Reshaping a nanobody against alkylmercury lyase

The starting design was a nanobody of 116 residues, and modelling could not settle where it sat on its target, alkylmercury lyase.

Target: MIEVLYFDGCPSHEVFMPRLRALLDAAGIEDPIHEQAVETDVDAQAHRFLGSPTLRIDGVDVDPTAAHPTDYGLQCRLYPTPDGVRGTPPDEWILAALQRRGAALTAD

Starting nanobody: QLQLVESGGGLVQAGGSLRLSCTASGSVIFMGWFRQGPGKEREFVAYIRVSSGSTYYADSVKGRFTISRDNAKNTLYLQMNSLKSEDTAVYYCAAVQSYYDLNQVWGKGTRVTVSS

Computed backbone of the complex, before any changes:
Amino acid sequence: MIEVLYFDGCPSHEVFMPRLRALLDAAGIEDPIHEQAVETDVDAQAHRFLGSPTLRIDGVDVDPTAAHPTDYGLQCRLYPTPDGVRGTPPDEWILAALQRRGAALTAD
Amino acid sequence: QLQLVESGGGLVQAGGSLRLSCTASGSVIFMGWFRQGPGKEREFVAYIRVSSGSTYYADSVKGRFTISRDNAKNTLYLQMNSLKSEDTAVYYCAAVQSYYDLNQVWGKGTRVTVSS
């Protein structure tokens, strides 16, 4: 399941969605992208929402360090990559998560 | 427009300590430290989210480095303890001003040299 959590009006979410579709298409993945708007701070806590956009592939955040921060809220997501802070996850993290998905499907 | 001024770099023996500072000239939502060692790619060190005070560290510095911020002075600190030769780098302060424009502003860097 490919899931994007966002808050309505987030510019990073708006630019992210076509890029994500292009990456999935290039990887031969036809799965639909399930978008979930996060509307309240209560929802942000319930979803463990670190900020918009959040991408989860089979329930796992594409940021390999996402389990560490716990500052959930209606806010922009900050992705601290080696090249700097980004508002969307880098392609290599997304591609790595898709590869782990393939490995998980074949492993016990 | 936003200016970041780093200070505190220098020469220190392995096992020693240094404290880096970075002062921002205006409002920021995020501040962090990155570093670039000789012949290496720039790498993330630590960051702080200004609104919540939440911090995050690269694995290579956990337990040795502490990031903190003085909100009244708009100043970011990096306390570096138990320094190793592999910590030798130019350390860059970085900041983001707005949730709607996540372009980073970078400082000019401060050099840290750890001698054996």

All structures and effects on binding here were computed rather than measured. Each round changed the baseline, meaning the best design so far. Changes were always in the binder, and residues are numbered sequentially along each chain, not by an antibody scheme.

Round one tried Tyr100 to Phe and Gln104 to Tyr: a predicted impairment. One change removed a hydroxyl and the other replaced an amide with a ring, but neither design had a reliable position on the target, so contacts could not explain the decline.

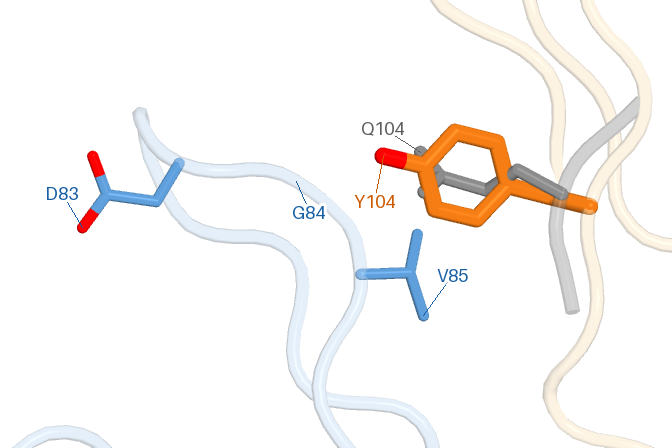
Gln104 to Tyr, with the old binder laid onto the new pose, the old side chain gray, the new one orange, and target Asp83, Gly84 and Val85 blue. These views use one predicted model apiece and draw its polar contacts as dashes; the text goes by what most predictions agree on, which may be fewer bonds.

Introducing Phe30 to Leu and Ser54 to His in round two kept predicted affinity about the same. The binder's placement remained uncertain, and the starting design stayed the baseline.

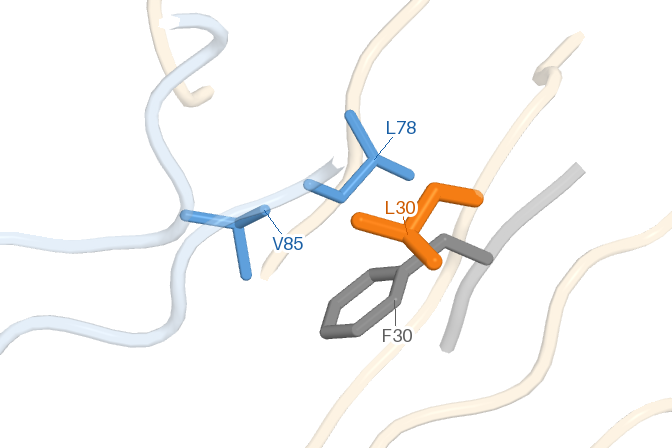
Phe30 to Leu, with target Leu78 and Val85.

Round three introduced Ser52 to His and Leu102 to Gln, and what came back was no real shift in computed binding. Again there was no dependable interface to inspect, and neither change was kept.

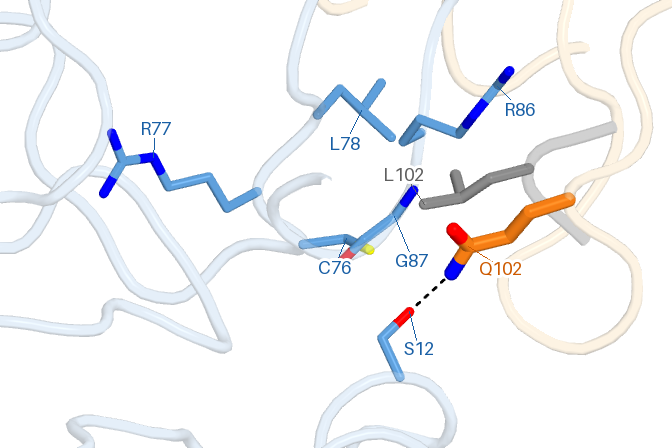
Leu102 to Gln, with target Ser12, Leu78, Arg86 and Gly87.

What Tyr100 to Met and Leu102 to Phe produced in round four was tighter predicted binding. The binder now had a definite pose, with Met100 against target Pro11 and Phe102 across target Leu78, Val85, Arg86 and Gly87. A broad aromatic ring plausibly suited that mix of hydrophobic side chains and loop backbone, though neither change was tested alone. The pair became the baseline.

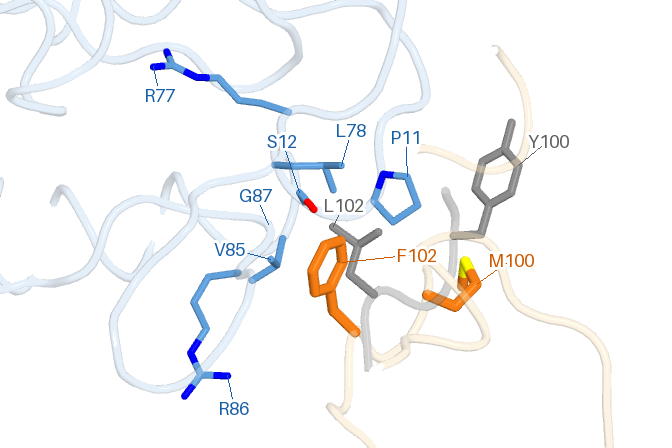
Leu102 to Phe and Tyr100 to Met, with target Pro11, Leu78, Val85, Arg86 and Gly87.

In round five, the Tyr47 to Asn and Tyr99 to Val variant was a far worse predicted binder than the baseline. Tyr47 had rested on target Leu78, and Tyr99 on target Cys76. The shorter replacements may have failed to reach those partners. The pose became uncertain, and both tyrosines stayed.

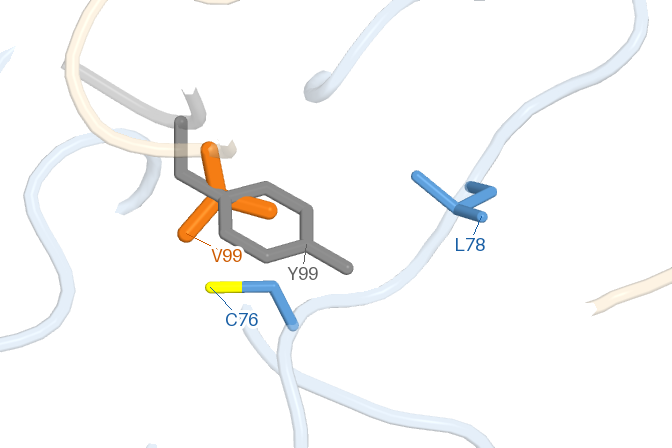
Tyr99 to Val, with target Cys76 and Leu78.

Round six tried Arg49 to Asn and Gln104 to Glu: a large predicted impairment. Arg49 had formed a salt bridge with target Asp71, touched Gln75 and Leu78, and hydrogen bonded to the Cys76 backbone. Gln104 had lain against target Gly84 and Val85, bonding to the latter's backbone. Removing a positive charge and adding a negative one may have upset both sites. The variant lacked a clear pose and was dropped.

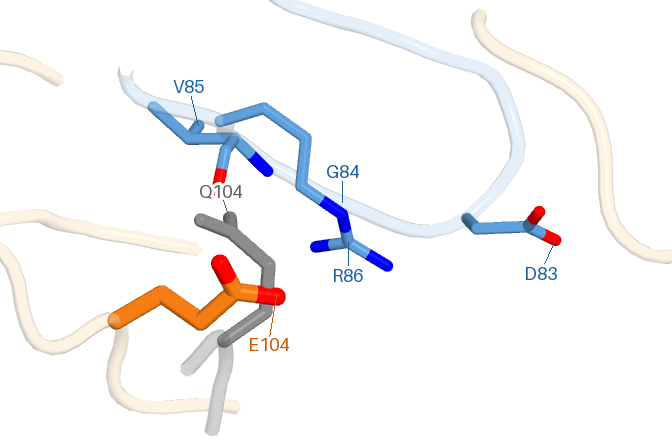
Gln104 to Glu, with target Asp83, Gly84, Val85 and Arg86.

Introducing Tyr56 to His and Gln104 to Phe in round seven sharply lowered predicted affinity. Tyr56 had leaned on target His68, Pro69 and Pro80, whereas the variant could not be placed reliably. Phenylalanine has no side chain group for hydrogen bonding, which may have mattered beside the target's Val85 backbone. The baseline stood.

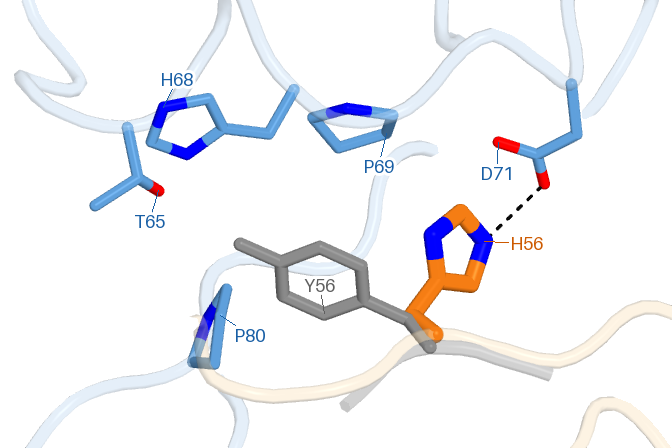
Tyr56 to His, with target His68, Pro69 and Pro80.

Round eight introduced Tyr47 to Ser and Tyr56 to Trp, and the result was a steep decline in computed binding. No convincing pose remained. Serine may have left target Leu78 uncovered, or tryptophan may have crowded the target prolines where Tyr56 had sat. Both changes were discarded.

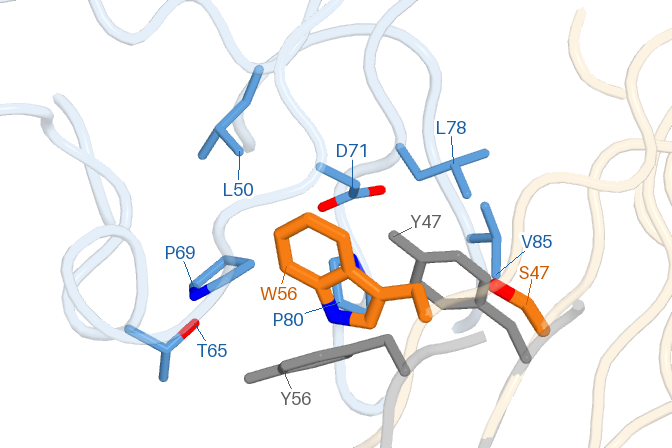
Tyr56 to Trp and Tyr47 to Ser, with target Pro69, Leu78 and Pro80.

What Tyr56 to His and Gln104 to Tyr produced in round nine was much weaker predicted binding. The pose was again unresolved, and the baseline held. A ring at 104 might have fitted the target's Gly84 and Val85 poorly, but this round shared His56 with round seven, so the histidine could equally have been responsible.

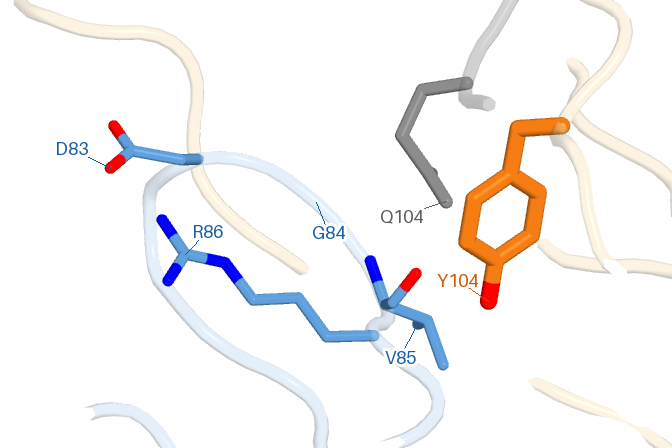
Gln104 to Tyr, with target Asp83, Gly84, Val85 and Arg86.

In round ten, the Phe30 to Val and Met100 to Tyr variant was a better predicted binder than the baseline. Phe30 had touched target Val85, while the smaller Val30 met both Leu78 and Val85. Binder Tyr47 also gained contact with Val85, and the restored Tyr100 rested on target Pro11 as methionine had. Less bulk at 30 may have let the hydrophobic surfaces fit together more closely. Both changes were carried forward.

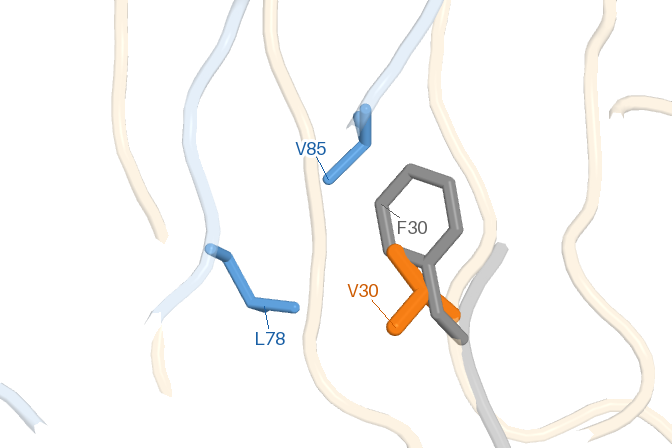
Phe30 to Val, with target Leu78 and Val85.

Round eleven tried Val30 to Asn and Tyr47 to Ala: a severe predicted impairment. Both old residues had covered target Leu78 and Val85, with Tyr47 also reaching Pro80. A polar amide and a lone methyl were probably poor cover for this greasy patch. The variant had no settled pose and was set aside.

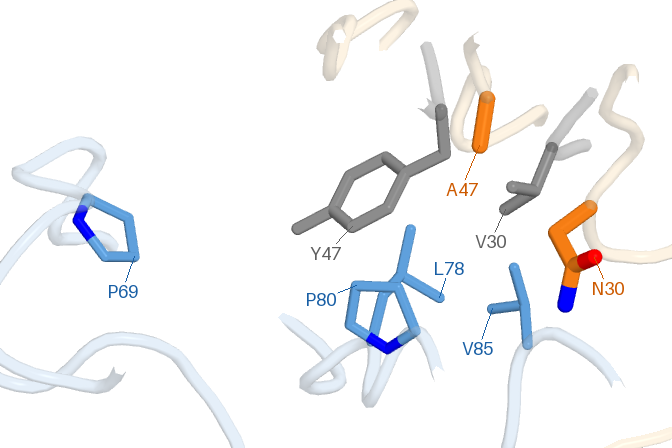
Tyr47 to Ala and Val30 to Asn, with target Leu78, Pro80 and Val85.

Introducing Tyr47 to Arg and Tyr99 to Leu in round twelve greatly lowered predicted affinity. A charged side chain replaced the ring on the target's hydrophobic patch, and the ring against target Cys76 went too. Either could explain why the placement became uncertain, and neither was kept.

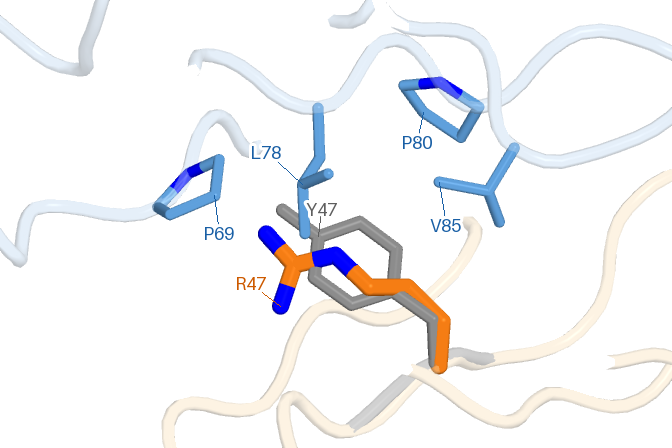
Tyr47 to Arg, with the variant laid onto the earlier design's pose beside target Leu78, Pro80 and Val85.

Round thirteen introduced Tyr47 to Val and Phe102 to Tyr, and what followed was a decline in modelled binding. Val47 only grazed target Leu78 and Val85 and no longer reached Pro80. Tyr102 stayed on target Arg86 and Gly87 but lost Leu78 and Val85. Thinner coverage of the same patch from both positions was the likely cost, and the baseline remained.

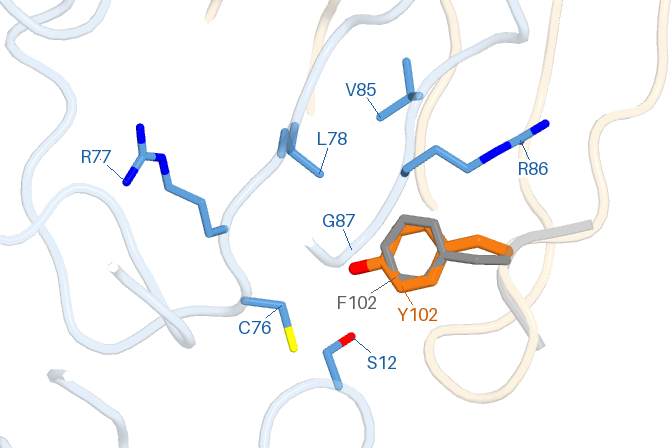
Phe102 to Tyr, with target Leu78, Val85, Arg86 and Gly87.

What Arg49 to Lys and Ser52 to Asp produced in round fourteen was weaker predicted binding. Lys49 still touched target Leu78 and hydrogen bonded to Gln75, but lacked arginine's bond to the Cys76 backbone. Binder Ser54 also lost its hydrogen bond and packing with target Asp71. Positive charge alone may not have been enough at 49. Position 52 made no lasting contact in either design, though aspartate might have repelled Asp71 from a distance. The pair was dropped.

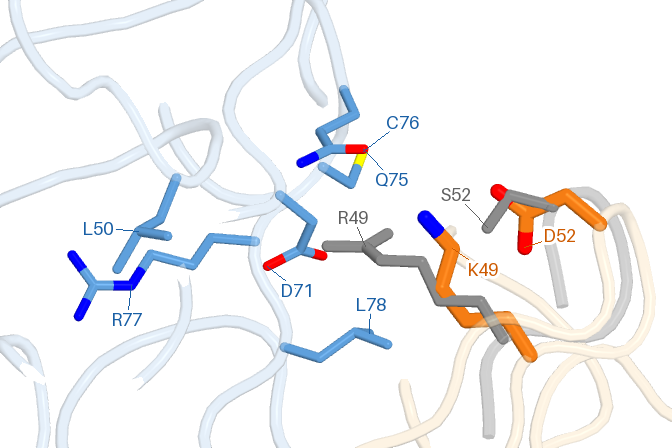
Arg49 to Lys and Ser52 to Asp, with target Asp71, Gln75, Cys76 and Leu78.

In round fifteen, the Tyr56 to Asn and Gln104 to Asn variant was predicted to bind better than the baseline. Tyr56 had hydrogen bonded to target Thr65 and pressed on Pro69 and Pro80, while Asn56 merely brushed His68 and those prolines. Asn104 kept the contact with target Gly84 and the Val85 backbone bond, but gave up packing against Val85. These sparser contacts did not explain the gain. Both changes entered the baseline.

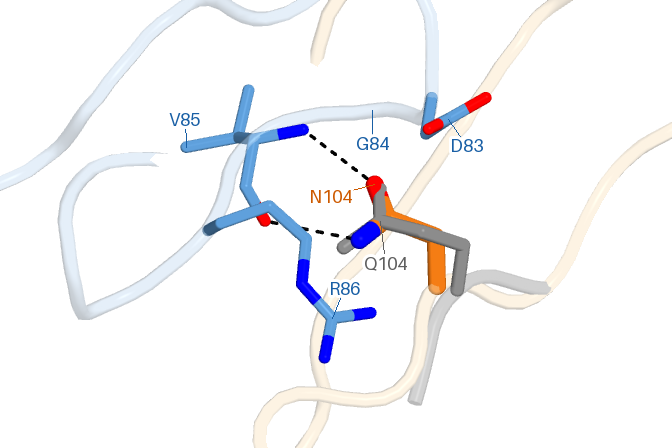
Gln104 to Asn, with target Asp83, Gly84, Val85 and Arg86.

Round sixteen tried Tyr47 to Arg and Tyr99 to Asn: a major predicted impairment. As in round twelve, the rings covering target Leu78, Pro80, Val85 and Cys76 were removed, and no trustworthy pose survived. Charged and polar replacements presumably suited that nonpolar surface badly. The baseline was unchanged.

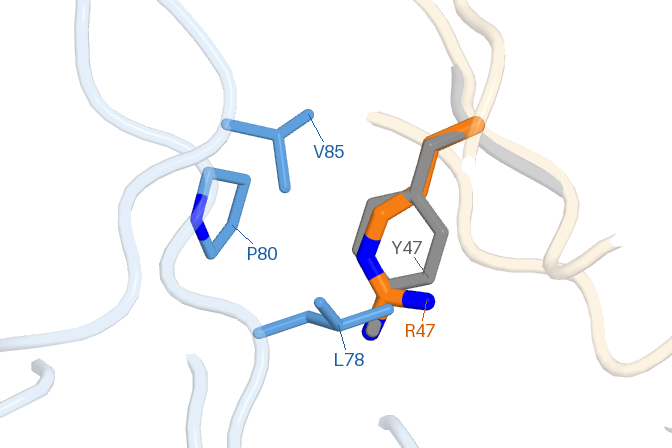
Tyr47 to Arg, with the variant laid onto the earlier design's pose beside target Leu78, Pro80 and Val85.

Introducing Val30 to Phe and Asn104 to Pro in round seventeen cut predicted affinity sharply. Phe30 still met target Leu78 and Val85, but Pro104 lost Gly84 and the Val85 backbone bond and only skimmed Asp83. Proline has no hydrogen bond donor and restricts the backbone, making it the likelier cause, though bulk at 30 may have contributed. Neither change was kept.

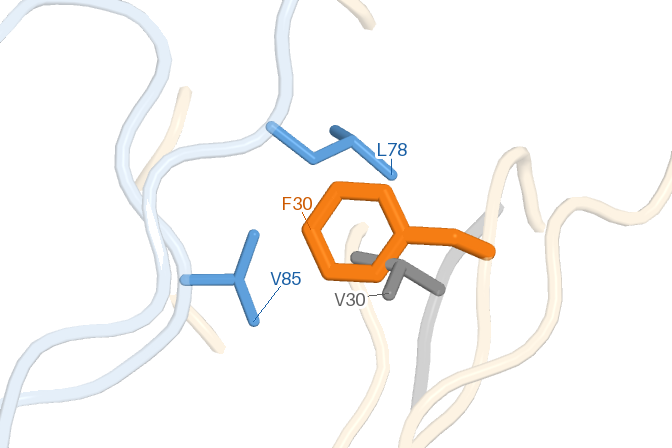
Val30 to Phe, with target Leu78 and Val85.

Round eighteen introduced Tyr100 to Ile and Phe102 to Gln, and the result was a decline in computed binding. Ile100 still lay on target Pro11. Gln102 traded the ring's packing for hydrogen bonds to target Ser12 and the Gly87 backbone, while binder Val30 lost touch with Val85. The new bonds apparently did not repay the lost hydrophobic contact, and the baseline held.

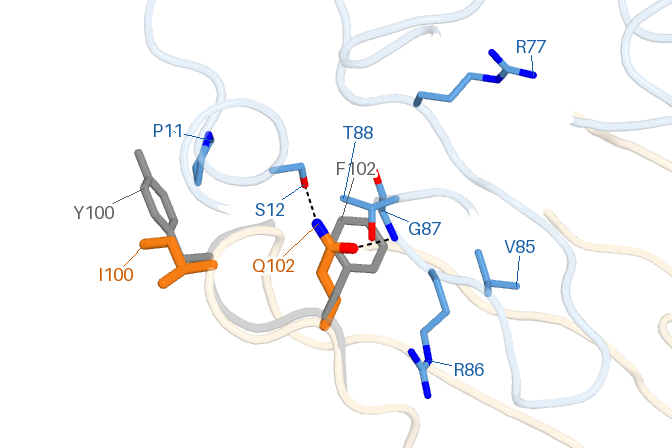
Phe102 to Gln and Tyr100 to Ile, with target Pro11, Ser12, Val85 and Gly87.

The best design overall came from round fifteen and differed from the start by Phe30 to Val, Tyr56 to Asn, Leu102 to Phe and Gln104 to Asn. It was predicted to bind far better than the starting nanobody, through a confidently modelled interface.

Final nanobody: QLQLVESGGGLVQAGGSLRLSCTASGSVIVMGWFRQGPGKEREFVAYIRVSSGSTNYADSVKGRFTISRDNAKNTLYLQMNSLKSEDTAVYYCAAVQSYYDFNNVWGKGTRVTVSS

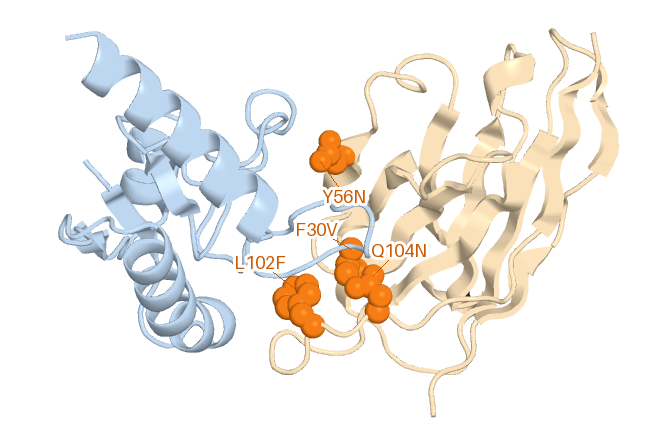
The whole final complex, with the target pale blue, the binder pale orange, and side chains that differ from the start as orange spheres.

Above all, the predictions favored covering the target's Leu78, Pro80 and Val85 with nonpolar surface, supplied by a compact valine at binder position 30 and the rings of Tyr47 and Phe102. Beside these, Tyr99 covered target Cys76, and either tyrosine or methionine at 100 met target Pro11 in improved designs. Binder Phe34, Phe44 and Trp106 added packing along the target loop from Pro80 to Val85, but were never varied.

Around that core, the predictions favored specific polar partners. These were arginine at 49 for target Asp71 and the Cys76 backbone, and an amide at 104, asparagine in the best design, beside the Val85 backbone. Binder Ser54, Asp59 and Arg42 also hydrogen bonded to target Asp71, His68 and the Pro82 backbone, respectively. Position 56 did not need a ring.

The predictions went against small or charged residues at 47, polar ones at 30 or 102, replacing Arg49 or Tyr99, histidine or tryptophan at 56, and an aromatic, acid or proline at 104. Because every round changed two residues together, each of these preferences remained an inference from pairs.